Client: How does a small helical protein grip a surface where oily side chains lie among polar groups, which give up water only at a cost? That is the problem on ribosomal protein L7Ae from Bacillales.

The target is: MSNEKARSLNQDSYVIGLKQTTKALMKHNVQMVIIAQDVNIHILSKVLSLAFETGVPIDFRPTRQELGSHYGIEVNATVVALLK

The starting minibinder is: HDLEYLKEFLKELKRIFKRFLRRHPEDPEEFLRQMERFFSRLMKEIEEVLEEEDGDEEEEEFFTRIIKDVARFYNYFLRVIRERRQ

Predicted complex (target, then binder):
């Protein structure tokens, strides 16, 4: 089978971006939040505050490009939420 | 009110939290909730300072580094508490 299929199932599921990550965190459906270190500080602050309030661990990647590439996303990704 | 004061405050806060964790809180879940609220409020206050000040990129990088340190401390604190509950 193709690497595409194996990659898409490697982490079960995730959502990308501030809006989708916020919605998932409010539903308590997030295992971990991964955020790029080069994002706008206001985005960083908002995501971290919500992760603190919901008790979700936080991880960092060096850049939006690396985070996008790591999850097979063709565009830069500011934040990814790994779902339970 | 200035960047150096906030930086030293966050370093001291992290040291205090590490020491407190070693003492095994009587109610770890309630303590974790109190710390989560404290961290959330602190992050909001930092954001408000950054929005009110017309800072340059060096100031934004400095606050970004402080915020990342707080997040790393949060992860450490969260992991220790959850491991003790298992």
């Amino acid at each position: 089978m193709s690497n595409e299929k194996a990659r898409s199932l490697n982490q079960d599921s995730y959502v990308i971006g501030l809006k989708q990550t916020t919605k998932a965190l409010m539903k308590h459906n997030v295992q971990m939040v991964i955020i790029a270190q080069d994002v706008n500080i206001h985005i960083l602050s908002k995501v971290l505050s919500l992760a603190f309030e919901t008790g979700v661990p936080i991880d960092f990647r060096p850049t939006r490009q690396e985070l996008g590439s790591h999850y097979g996303i063709e565009v830069n990704a500011t934040v990814v939420a790994l779902l339970k | 009110h200035d960047l150096e004061y906030l930086k030293e405050f966050l370093k001291e806060l992290k040291r205090i939290f590490k020491r407190f964790l070693r003492r095994h809180p009587e109610d770890p879940e309630e303590f974790l909730r109190q710390m989560e609220r404290f961290f959330s409020r602190l992050m909001k206050e930092i954001e408000e300072v950054l929005e009110e000040e017309d800072g340059d990129e060096e100031e934004e990088e400095f606050f970004t580094r402080i915020i990342k340190d707080v997040a790393r401390f949060y992860n450490y604190f969260l992991r220790v508490i959850r491991e003790r509950r298992q």

Consultant: All structures and binding outcomes here are predictions, not measurements. The start has no reliable docked position, so its contacts are unknown.

Client: What is the predicted effect of E36S/E47R/Y74S/N75T, in the binder's second and third helices?

Consultant: Negative. The design still finds no definite placement, so contacts offer no explanation. The start remains the running best.

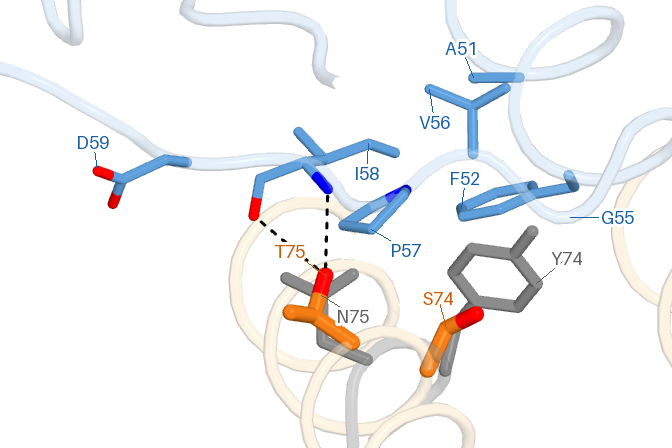
Y74S/N75T near target F52 and I58, with old side chains gray, new ones orange and target residues blue. Here and below, any dashes link polar atoms that lie close in one sampled model; the text follows the consensus of the predictions, so the two can differ.

Client: Is K68E/R82F, removing positive charge from the third helix, predicted to bind better?

Consultant: No, worse. Its docking is also unresolved, and neither change is kept.

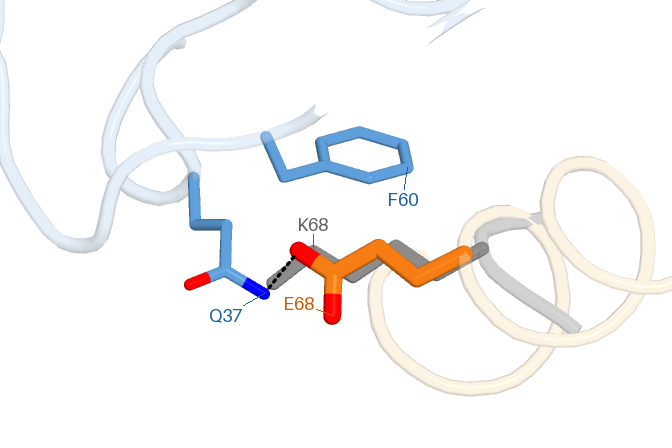
K68E near target Q37 and F60.

Client: Is F9H/F17M/T64I, in the first and third helices, expected to be stronger or weaker?

Consultant: Stronger, and it becomes the running best. The binder now docks convincingly, with I64 grazing target Q37, I41 and L44, while H9 and M17 make no consistent contact. Isoleucine may suit that mostly oily patch, but the credit belongs to the set.

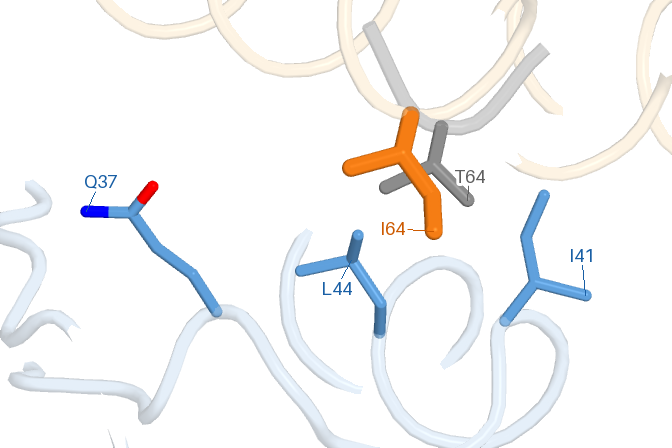
T64I near target Q37, I41 and L44.

Client: In the third helix, K68 hydrogen-bonds to target Q37 and rests against Q37 and F60, while A71 touches I58 and F60. What is the computed effect of K68R/A71I?

Consultant: Positive, so both carry forward. R68 keeps the hydrogen bond and the F60 contact, I71 additionally reaches target L48, and binder I67 settles against F60. Isoleucine plausibly fills hydrophobic space that alanine leaves empty.

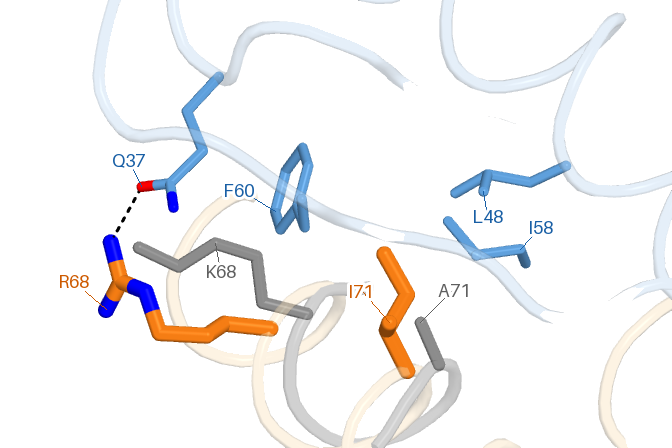
K68R/A71I with target Q37, L48, I58 and F60.

Client: Further along, Y74 hydrogen-bonds to the target backbone at A51 and V56 and lies against F52, G55, V56 and I58. L78 covers G55 and P57. Is Y74V/L78I predicted to bind better?

Consultant: No, much worse, and the docking becomes uncertain. Valine has neither tyrosine's ring nor its hydroxyl, a likely cost, though L78I could contribute.

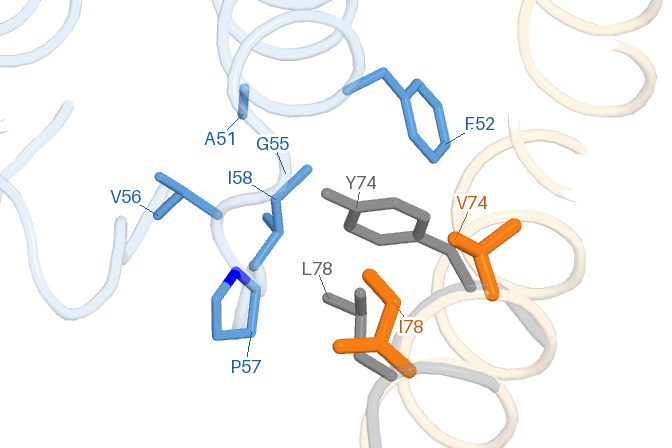
Y74V/L78I by target A51, F52 and G55 through I58.

Client: Binder E51 brushes target H42, and I67 sits against F60. Is E51T/I67W modelled as stronger or weaker?

Consultant: Weaker. T51 still brushes H42, while W67 meets I41, L44 and L48 instead of F60. The bulky ring may fit poorly despite its new neighbors, but its effect isn't isolated.

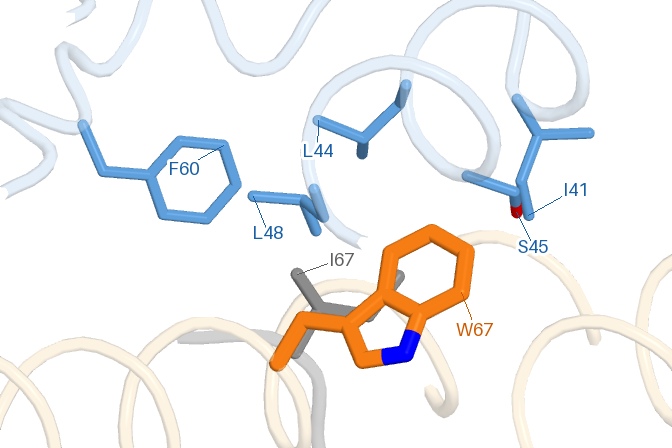
I67W among target I41, L44, L48 and F60.

Client: I46, in the second helix, only skims target I41. What does I46A do to predicted binding?

Consultant: It lowers it. Alanine skims I41 too, but binder I67 loses F60. Perhaps I46 supports the helix packing that positions other residues.

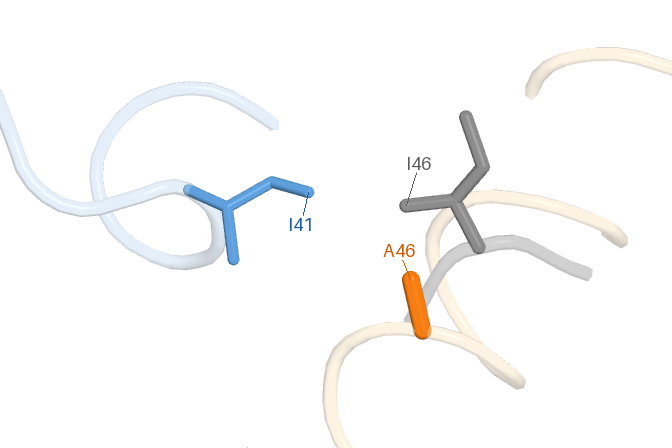
I46A near target I41.

Client: Binder M43 leans on target S45, and R68 engages Q37 and F60. Is M43A/R68I expected to bind better?

Consultant: No, far worse, with no dependable placement. Isoleucine cannot hydrogen-bond to Q37 through its side chain, and alanine removes bulk beside S45. Either could matter.

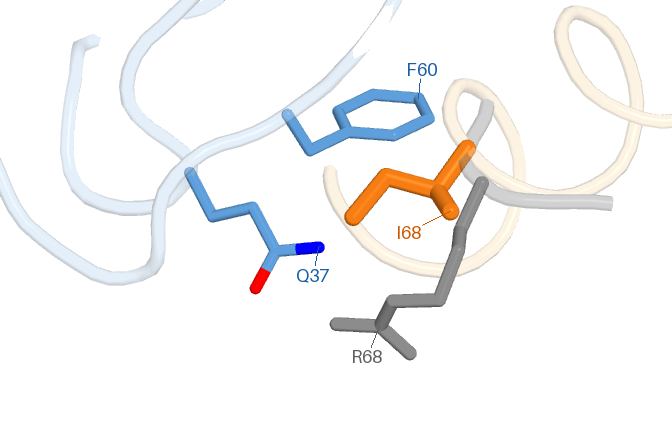
R68I by target Q37 and F60.

Client: Binder V49 has no regular target contact, while I71 nestles against L48, I58 and F60. Is V49E/I71L predicted stronger or weaker?

Consultant: Much weaker, again without clear docking. Leucine branches differently and may fit badly, or glutamate may unsettle the binder's own packing.

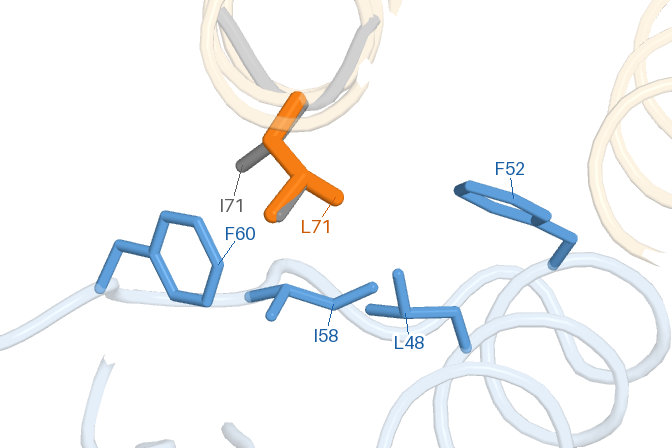
I71L with target L48, F52, I58 and F60.

Client: What is the computed effect of R68K alone, restoring lysine where arginine bonds to target Q37 and touches F60?

Consultant: Negative. Lysine now just grazes Q37, and both it and binder I67 lose F60. Positive charge alone seems insufficient, and arginine's broad, flat tip may fit better.

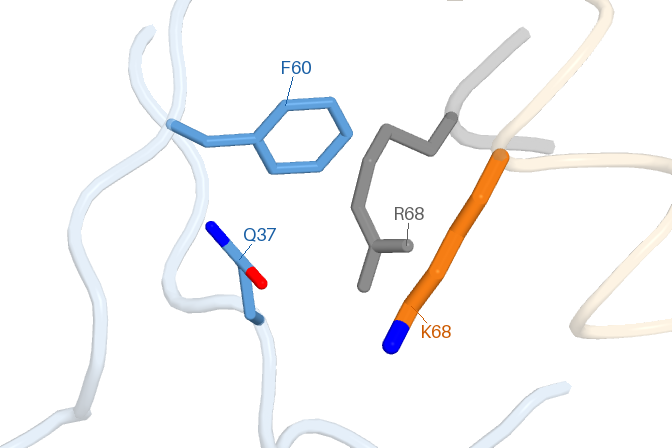
R68K beside target Q37 and F60.

Client: Binder E47 lightly touches target H42 and S45, R68 holds Q37 and F60, and Y74 and L78 cover the loop around G55. Is E47T/R68Q/Y74W/L78N predicted to bind better?

Consultant: No, far worse, with the placement in doubt. Tryptophan lacks tyrosine's hydroxyl and asparagine is polar where leucine is oily, but no single change can be blamed.

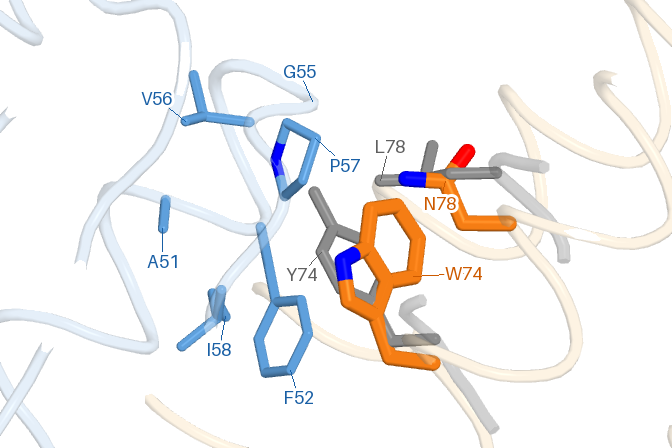
Y74W/L78N near target F52, G55, V56 and P57.

Client: F20, in the first helix, makes no lasting target contact. Is F20Y expected to be stronger or weaker?

Consultant: Stronger, giving a new running best. Tyrosine makes no lasting contact in this design either, so the interface doesn't explain the gain.

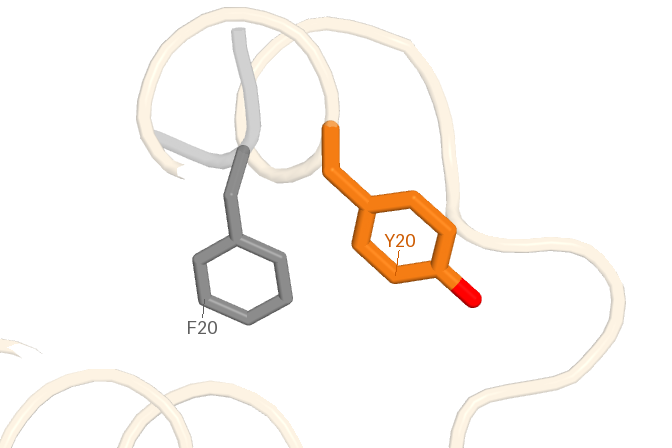
F20Y, with the old binder overlaid on the new pose and no target residue close enough to show.

Client: Binder D2, D27, F31 and Q34 also lack steady target contacts. What is the predicted effect of D2L/D27E/F31E/Q34E?

Consultant: Positive, and all are kept. Only L2 reaches the target, grazing I41, but the binder shifts. Its Y5 gains packing with I41 and a hydrogen bond to S45, and H9 meets S45. Meanwhile its E36 leaves F52 and E53, and F39 leaves L48. The gain may come from leaning more on the first helix.

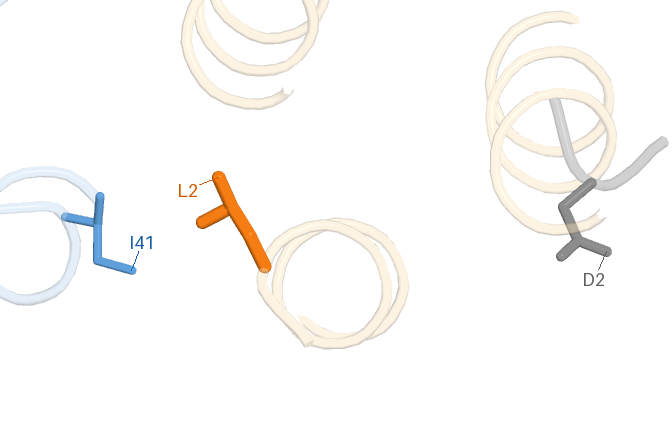
D2L near target I41, with the old binder overlaid on the new pose.

Client: At this stage R68 rests on target F60 without the Q37 hydrogen bond. Is R68L predicted to bind better?

Consultant: No, much worse. Leucine touches both Q37 and F60, yet binder I67 loses F60, as it does with lysine. Arginine's value therefore seems to go beyond that hydrogen bond, perhaps to seating the helix.

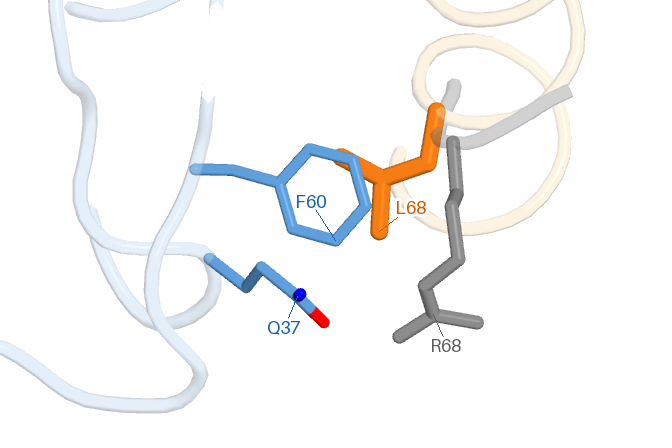
R68L against target Q37 and F60.

Client: Neither M35, in the second helix, nor D54, in a binder loop, consistently touches the target. Is M35A/D54E modelled as stronger or weaker?

Consultant: Stronger, so it becomes the running best. Neither replacement engages the target, leaving the reason unclear.

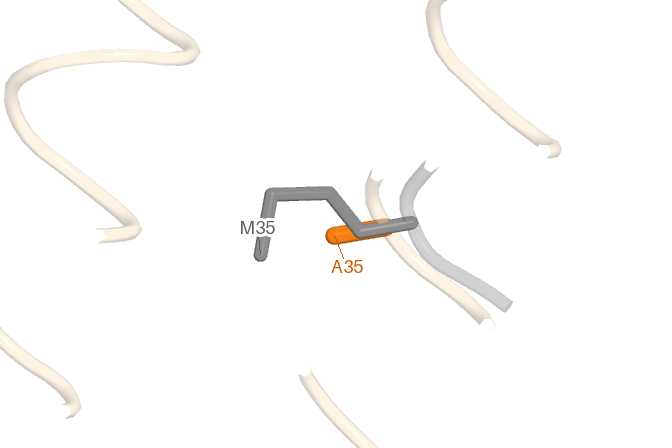
M35A, with no target residue close enough to show.

Client: Binder Y5 touches target I41 and hydrogen-bonds to H42 and S45, and L13 lies on L48 and F52. I71 and Y74 keep their contacts around I58. What is the computed effect of Y5N/L13F/I71W/Y74M?

Consultant: Strongly negative, with no trustworthy docking. Removing both tyrosines while enlarging both aliphatic residues could sacrifice hydrogen bonds and crowd the interface, though the causes can't be separated.

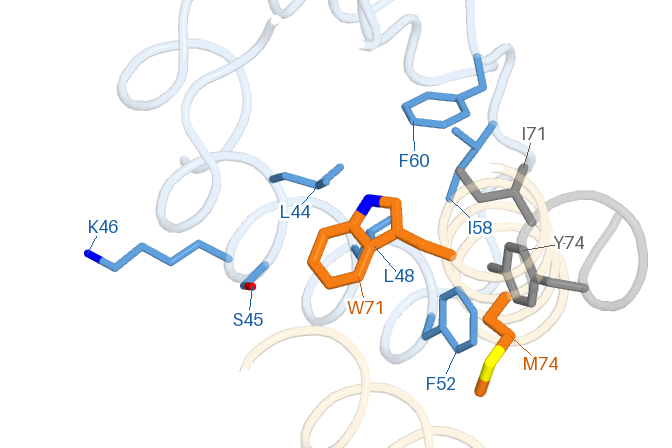
I71W/Y74M overlaid on the earlier design's pose, near target L48, F52, I58 and F60.

Client: P25, in a binder loop, and F77, in the third helix, have no stable target contacts. Is P25G/F77I predicted to bind better?

Consultant: Yes, better, and both are kept. Neither new residue engages the target, but binder F63 now meets L44, possibly through a small adjustment of the helices.

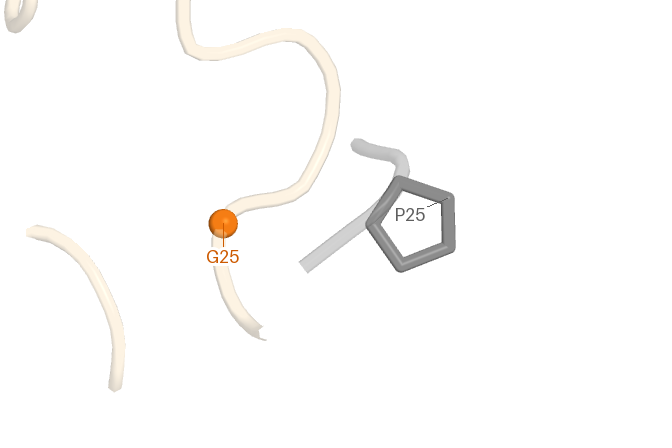
P25G, with the old binder overlaid on the new pose and no target residue close enough to show.

Client: Which design comes out best overall?

Consultant: That one, with a confidently modelled interface and far better predicted binding than the start. It carries D2L/F9H/F17M/F20Y/P25G/D27E/F31E/Q34E/M35A/D54E/T64I/K68R/A71I/F77I.

Its sequence is: HLLEYLKEHLKELKRIMKRYLRRHGEEPEEELREAERFFSRLMKEIEEVLEEEEGDEEEEEFFIRIIRDVIRFYNYILRVIRERRQ

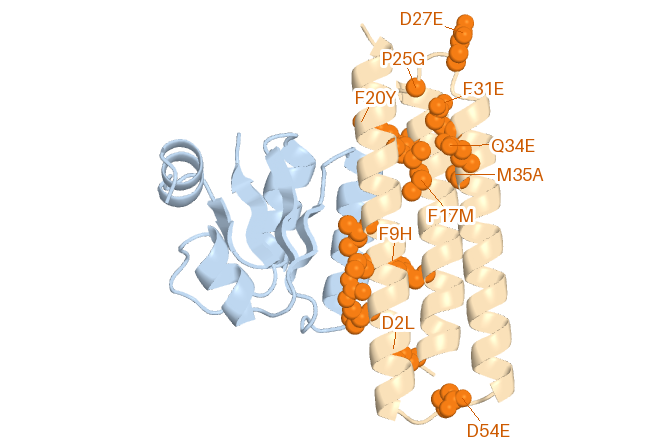
The final complex, with the target pale blue, the binder pale orange and side chains differing from the start as orange spheres.

Client: So what does this target want from a binder?

Consultant: The predictions favor hydrophobic cover with polar contacts around it. From the third helix, F63, I64, I67 and I71 cover target I41, L44, L48, I58 and F60. From the first, L13, I16 and M17 gather around target F52.

Tyrosine supplies both packing and hydrogen bonding, with binder Y5 bonding to target S45 and Y74 to the backbone of A51 and V56. Nearby, binder N75 bonds to the I58 backbone and L78 covers the G55 loop. Binder R19 forms a salt bridge with target E53, although binder E12 sits close to that same negative charge. The most direct evidence is for arginine at binder position 68, beside Q37 and F60.

The predictions disfavor lysine or leucine there, and alanine at binder position 46. They also caution against replacing Y74 or putting tryptophan at 67 or 71, though those changes only appear in combination with others.